Biochemist: The target is a bacterial DUF2147 domain-containing protein: MFRTLLFLQLVALAVFAGDENVKGRWETFDDETGKAKSIIRLYVEKGELKGAVDSLLPWPGKSPDRVCEECSDERKGKPIRGMTVLWGMKSHGSSWEDGRILDPGNGKIYRCKLTISQDGKTLTVRGFIGFSLLGRSQQWKRVE

The starting design is a 64-residue minibinder: DDDDDDGSEDSAERNKALDEIQRILIIILKPILKQAEDDGDDELARIAKNLIDILKAALKIKLI

This is the structural model for those sequences.
Amino acid sequence: MFRTLLFLQLVALAVFAGDENVKGRWETFDDETGKAKSIIRLYVEKGELKGAVDSLLPWPGKSPDRVCEECSDERKGKPIRGMTVLWGMKSHGSSWEDGRILDPGNGKIYRCKLTISQDGKTLTVRGFIGFSLLGRSQQWKRVE
Amino acid sequence: DDDDDDGSEDSAERNKALDEIQRILIIILKPILKQAEDDGDDELARIAKNLIDILKAALKIKLI
């Protein structure tokens, strides 16, 4: 009996890396240099994962107050800091799918899918055109 | 142990493989496009060019 209760507690800890662990602040990295580029805040609202730019990290020649010049919707000309850039994602078991992600540097919107690591510290984010095969993946790291 | 990493890290390796597949598809499609152009097969040339352009665009995706 006591060992059964301990086992259930250990199983609960193993599931700790599930849906609720995507919330929080995540550091993104530039694909070419590997340098930290932004902090994204992820949150769940009505069963949908959303993300907003919490901060833009220092970058040579770039203002932290820069706007989305290339956006084609109501975000055009708006500050990138605070902007919703990830939306419409829905939980599908161990992943979040069917979402959208905006690159405010070029105004492009991609389909989006993500998976959290078992330890909850790494988020694999895939942006794609049409099918998941036609895309790229990045790993975001959780911020304390 | 790979079993401890089956979560998102296996997914990350799969995604890297998918990126490499895209590069291979471009390599395969380029001679197909050239042959279609040489043959005057305008429909095949259009399809091959569009696929190459989409694959190149996908490889240039930059996320925030």

Where do they meet?

Structural biologist: On the target's strands and adjoining loops. The binder's first helix reaches target Leu133, Leu134 and Ser137, its second meets Leu134 and Arg136, and its C-terminal tail lies across the strands. All structures and changes in binding here are computed, with no measurement to confirm them.

Biochemist: Take that design as the template. What does Ile61Lys do?

Structural biologist: Ile61, in the tail, packs against target Tyr110, Ile129, Gly135 and Arg136. Predicted binding is weaker with lysine, and no reliable pose emerges. A positive charge probably suits neither the nonpolar neighbours nor the arginine.

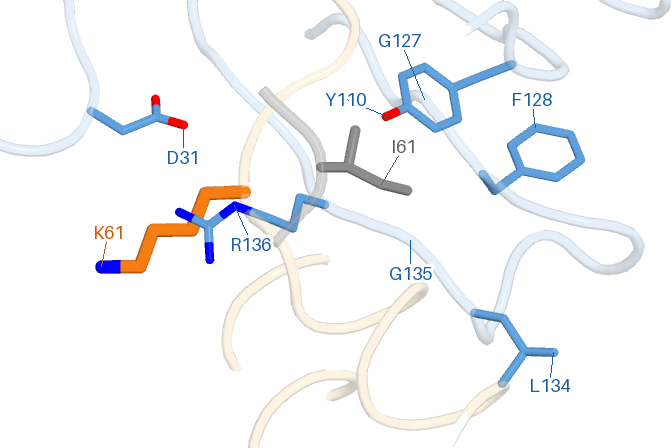
Ile61Lys near target Tyr110, Leu134 and Arg136, with the old side chain gray, the new one orange and target residues blue. In every panel, a dashed line is a polar contact in that particular model; some don't hold up in repeat predictions, and the text doesn't count them.

Biochemist: And Leu55Thr, in the second helix?

Structural biologist: Leu55 only grazes target Leu134. The modelled interface improves, so this mutant becomes the template. Thr55 packs against Leu134 and binder Ile54 reaches target Ile129, although binder Leu18 loses its contact with Leu133 and binder Leu59 its backbone hydrogen bond to Arg136. The shorter side chain may let the helix settle closer.

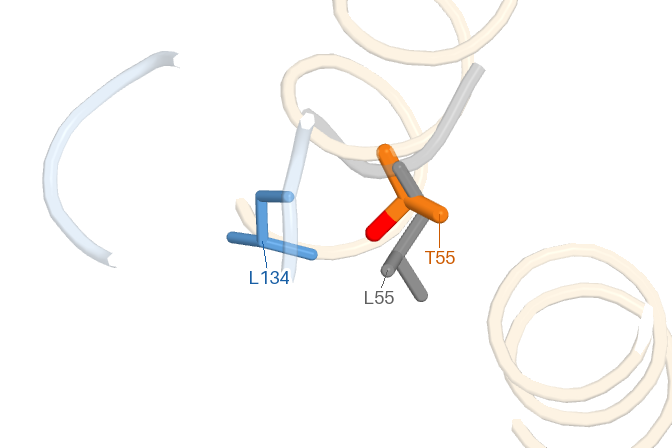
Leu55Thr beside target Leu134.

Biochemist: What about Ile64His?

Structural biologist: This terminal isoleucine sits among target Ile40, Val53, Val85, Pro104 and Trp140, its backbone hydrogen-bonded to Thr28. The replacement is expected to reduce affinity greatly. There is no dependable pose, but a polar ring seems a poor occupant for so hydrophobic a pocket.

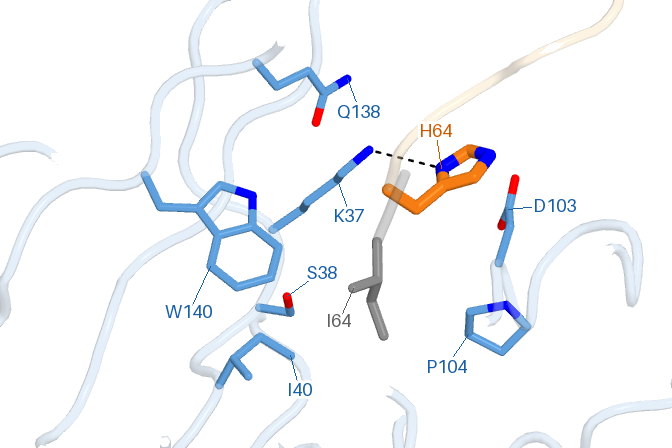
Ile64His among target Ile40, Pro104 and Trp140.

Biochemist: How does Ala57Leu compare?

Structural biologist: Ala57, in the second helix, brushes target Ile129. The mutant is about level by the score, so the template stays. Binder Leu18 picks up target Arg126, but Leu57 still only skims Ile129, suggesting that the added bulk finds little to fill.

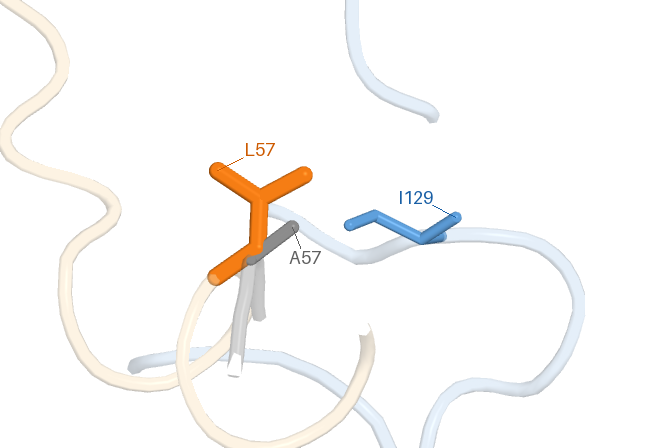
Ala57Leu next to target Ile129.

Biochemist: Suppose we try Arg14Glu + Ile61Leu.

Structural biologist: Arg14, in the first helix, has no stable target contact. Ile61 rests on target Tyr110, Phe128, Ile129 and Arg136, with a backbone hydrogen bond to that arginine. Predicted binding is much weaker, and the pose is uncertain. Isoleucine's exact shape may matter, but the charge reversal could also be responsible.

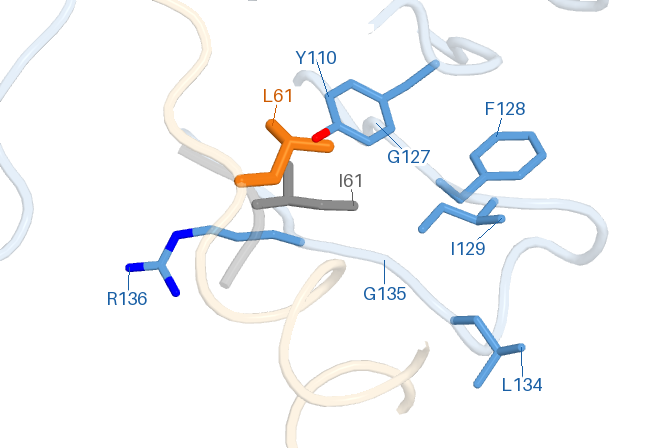
Ile61Leu with target Tyr110, Phe128, Ile129 and Arg136.

Biochemist: What comes of Asn15Met + Ala58Arg?

Structural biologist: Asn15, in the first helix, hydrogen-bonds to target Ser137, while Ala58, in the second, lies against Leu134. The modelled interface deteriorates sharply, leaving no trustworthy pose. Losing the hydrogen bond or crowding Leu134 with a large charged group could each explain it.

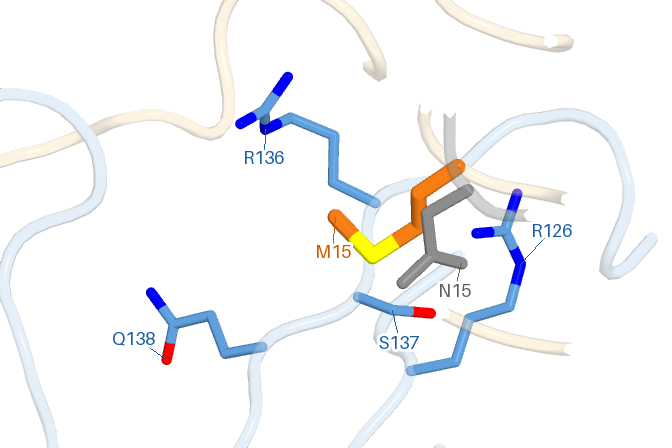
Asn15Met near target Arg126 and Ser137, overlaid on the template's pose.

Biochemist: And Leu59Phe?

Structural biologist: Leu59, late in the second helix, makes only glancing contact with target Arg136. The mutant is inferior by the score and cannot be placed with confidence. That faint contact does not explain the loss.

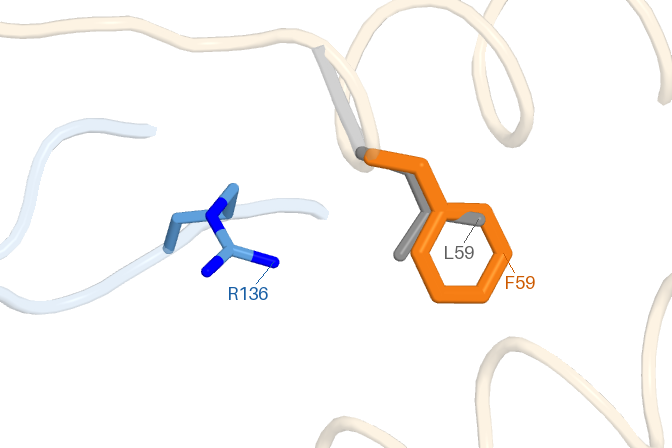
Leu59Phe beside target Arg136.

Biochemist: What happens with Leu18Glu + Lys62His?

Structural biologist: Leu18, in the first helix, lightly touches target Arg126 and Leu133; Lys62, in the tail, skims Glu32, Asp103 and Gln138. Predicted binding is essentially unchanged, and neither replacement is kept. Glu18 forms a salt bridge with Arg126, while His62 just brushes Asp31, Asp103 and Tyr110. A new salt bridge need not bring a net gain, perhaps because pairing charges costs them some of their water.

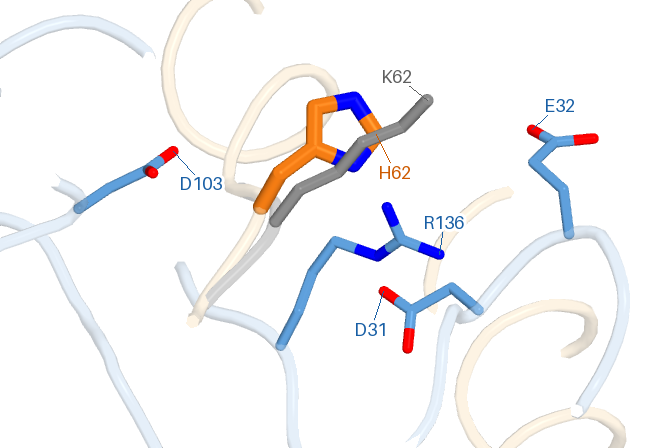
Lys62His near target Asp31, Glu32 and Asp103.

Biochemist: How does Gln22Ile fare?

Structural biologist: From the first helix, Gln22 hydrogen-bonds to the backbone of target Leu133 and Gly135 and leans on Leu134. Isoleucine is expected to reduce affinity. No firm pose results, but its side chain cannot make those bonds, which probably help hold the helix against this loop.

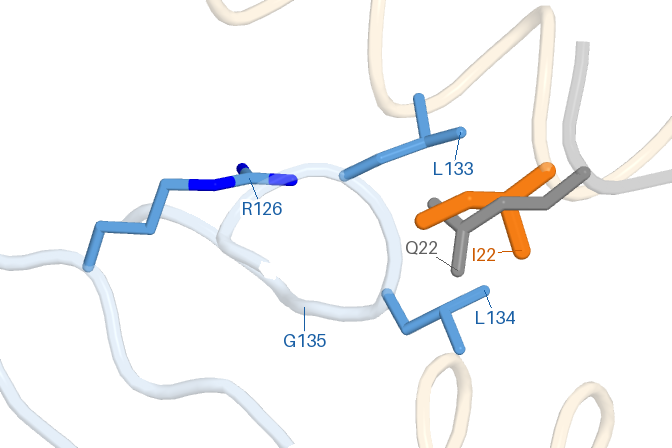
Gln22Ile alongside target Leu133, Leu134 and Gly135.

Biochemist: And Asn15Glu?

Structural biologist: Asn15 both packs against and hydrogen-bonds to target Ser137. Predicted binding is stronger, and the template now takes Glu15 along with Thr55. Glutamate keeps both Ser137 contacts and adds a salt bridge to Arg126, while binder Ile21 meets target Leu133. Gaining a charge partner without giving up the hydrogen bond is the likely advantage.

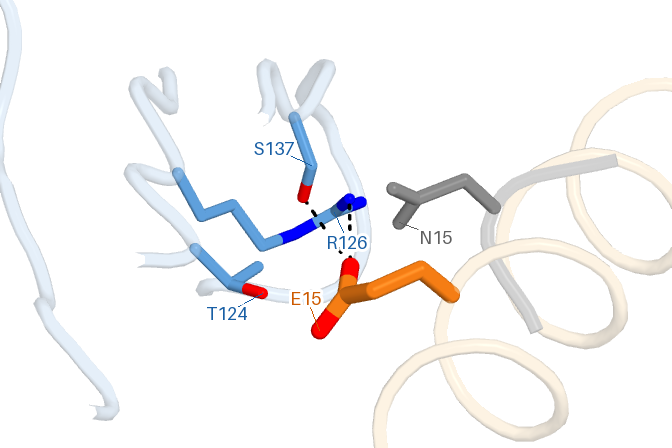
Asn15Glu with target Thr124, Arg126 and Ser137.

Biochemist: What is the effect of Asp5Leu + Leu63Phe?

Structural biologist: Asp5, in the N-terminal loop, makes no lasting target contact. Leu63, in the tail, packs against target Ile101, Gly127 and Gln138, with a backbone hydrogen bond to Lys37. The modelled interface is about as good as before, so the template stands. Leu5 remains unengaged, Phe63 keeps those contacts and adds Val125, and binder Ile64 reaches target Leu56. The site apparently accommodates a larger hydrophobic group without rewarding it.

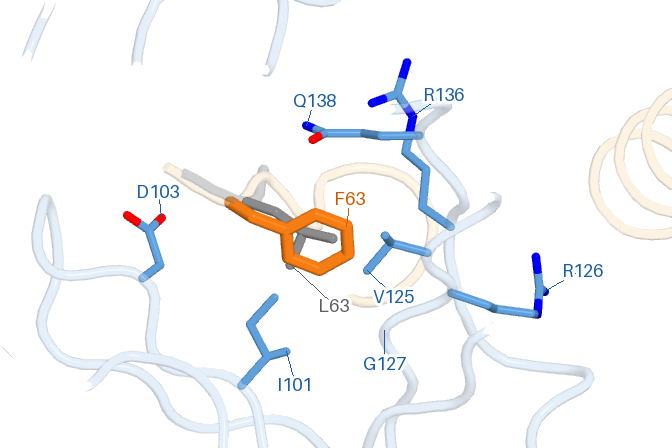
Leu63Phe among target Ile101, Val125, Gly127 and Gln138.

Biochemist: Consider Glu15Ile + Lys62Leu.

Structural biologist: Glu15 bonds to target Arg126 and Ser137, whereas Lys62 hardly reaches Asp103 and Tyr110. By the score, this mutant is inferior. Ile15 packs against Thr124 and Ser137 but loses both polar bonds. Leu62 contacts Ile101, Val125, Arg126 and Gln138, while binder Leu63 loses Gly127 and Gln138 and binder Thr55 leaves Leu134. Either the missing bonds or the rearranged tail could be the cause.

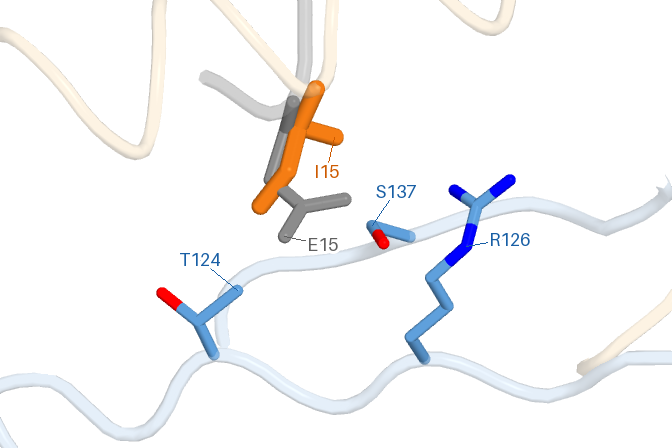
Glu15Ile facing target Thr124, Arg126 and Ser137.

Biochemist: And Asp5Leu + Asp6Asn?

Structural biologist: Neither aspartate in this N-terminal loop contacts the target consistently. Expected affinity hardly moves, and the template is unchanged. The new residues stay unengaged too, so these two charges probably matter little to the interface.

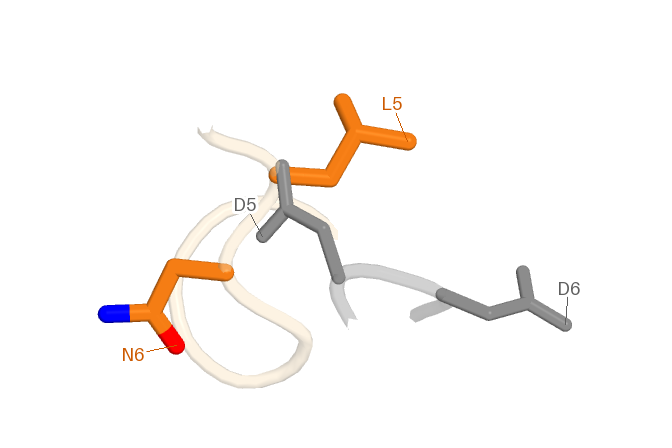
Asp5Leu + Asp6Asn, with the template overlaid on the mutant's pose and no target residue near enough to draw.

Biochemist: What about Leu18Ser + Asp19Val?

Structural biologist: In the first helix, Leu18 lies against target Arg126 and Asp19 grazes Gly135. The pair is expected to enhance affinity greatly, and both join the template. Ser18 hydrogen-bonds to Arg126 and Val19 packs against Arg136. Binder Ser11 also gains a hydrogen bond to target Thr124, and binder Leu59 regains its backbone bond to Arg136. Serine plausibly suits one arginine's polar tip and valine the other's aliphatic stem, though their contributions cannot be separated.

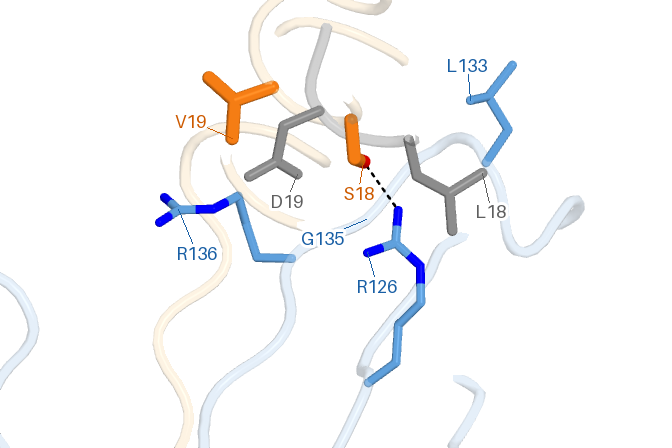
Leu18Ser + Asp19Val with target Arg126, Leu133, Gly135 and Arg136.

Biochemist: What does Leu63Asn do?

Structural biologist: Leu63 now nestles against target Ile101, Val125 and Gln138, its backbone bonded to Lys37. Predicted binding becomes far weaker. Asparagine retains Lys37 and Gln138 but loses Ile101 and Val125. Since phenylalanine was tolerated, hydrophobic packing seems to matter more here than exact shape.

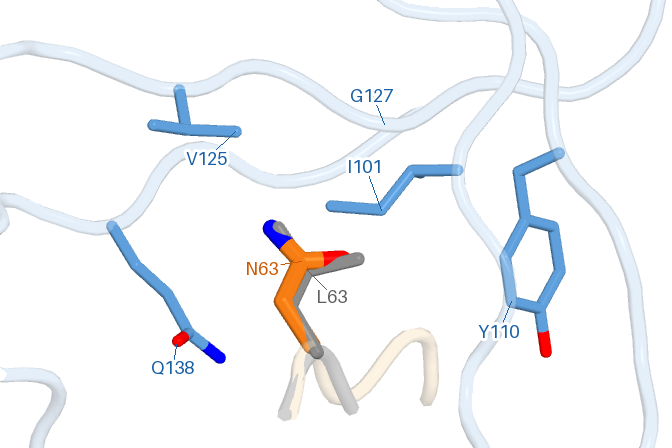
Leu63Asn near target Ile101, Val125 and Gln138.

Biochemist: And Ala58Val + Leu59Thr?

Structural biologist: Ala58 sits against target Leu134, and Leu59's backbone bonds to Arg136. The modelled interface deteriorates markedly. Val58 touches Ile129, Leu134 and Gly135, and Thr59 keeps the bond, but binder Val19, Gln22 and Ile61 lose their packing on Arg136, Leu134 and Phe128, respectively. Valine may wedge the partners apart, or two beta-branched residues may strain the helix.

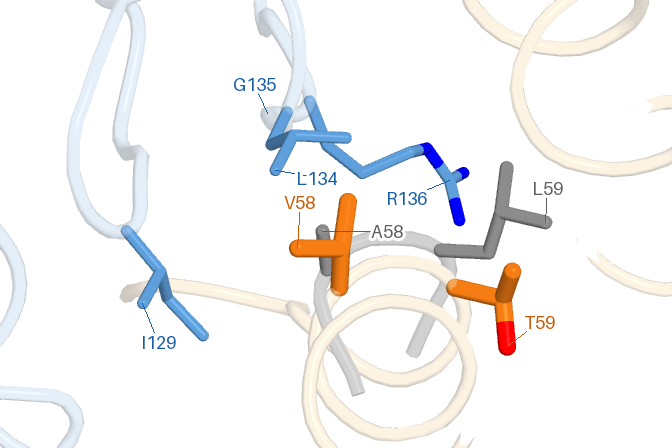
Ala58Val + Leu59Thr beside target Ile129, Leu134, Gly135 and Arg136.

Biochemist: How about Leu59Lys?

Structural biologist: Leu59's contact is that backbone hydrogen bond to target Arg136. The mutant is far inferior by the score. Lys59 loses the bond, binder Glu15 and Val19 lose their salt bridge and packing with Arg136, and binder Gln22 no longer rests on Leu134. Charge repulsion may contribute, but uncharged replacements here also accompanied losses, so leucine's shape may help position the helix.

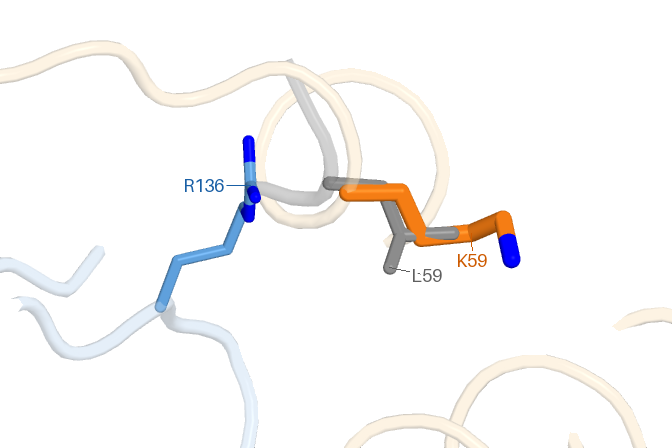
Leu59Lys next to target Arg136.

Biochemist: And Ile21Val + Ala58Leu?

Structural biologist: Ile21, in the first helix, just reaches target Leu133, and Ala58 abuts Leu134. Predicted binding is much weaker, with no credible pose. Every enlargement of Ala58 coincided with a large loss, suggesting tight space, although each came with another replacement.

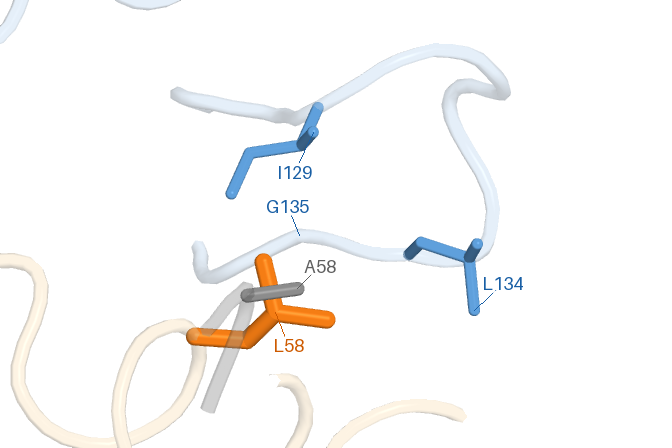
Ala58Leu against target Ile129, Leu134 and Gly135.

Biochemist: Which design comes out best overall?

Structural biologist: The one carrying Asn15Glu + Leu18Ser + Asp19Val + Leu55Thr. It is far superior to the start by the score, and its interface is confidently predicted: DDDDDDGSEDSAEREKASVEIQRILIIILKPILKQAEDDGDDELARIAKNLIDITKAALKIKLI

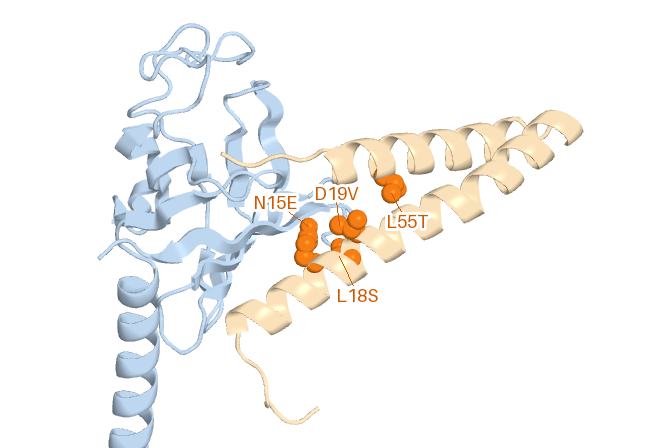
The whole final complex, with the target pale blue, the binder pale orange and side chains that differ from the start as orange spheres.

Biochemist: So what does this target want from a binder?

Structural biologist: The predictions favor a hydrophobic tail: isoleucine at 61 against target Tyr110, Phe128 and Ile129, leucine or phenylalanine at 63 against Ile101 and Val125, and isoleucine at 64 against Ile40, Val53 and Pro104.

On the first helix, they favor glutamate at 15 for target Arg126, Arg136 and Ser137, serine at 18 together with valine at 19 for the same arginines, and glutamine at 22 for the loop backbone. On the second, they favor threonine at 55 and alanine at 58 against target Leu134, with leucine at 59 beside Arg136.

They argue against polar or charged side chains at those three tail positions, nonpolar ones at 15 or 22, replacing Leu59 and, less certainly, adding bulk at 58.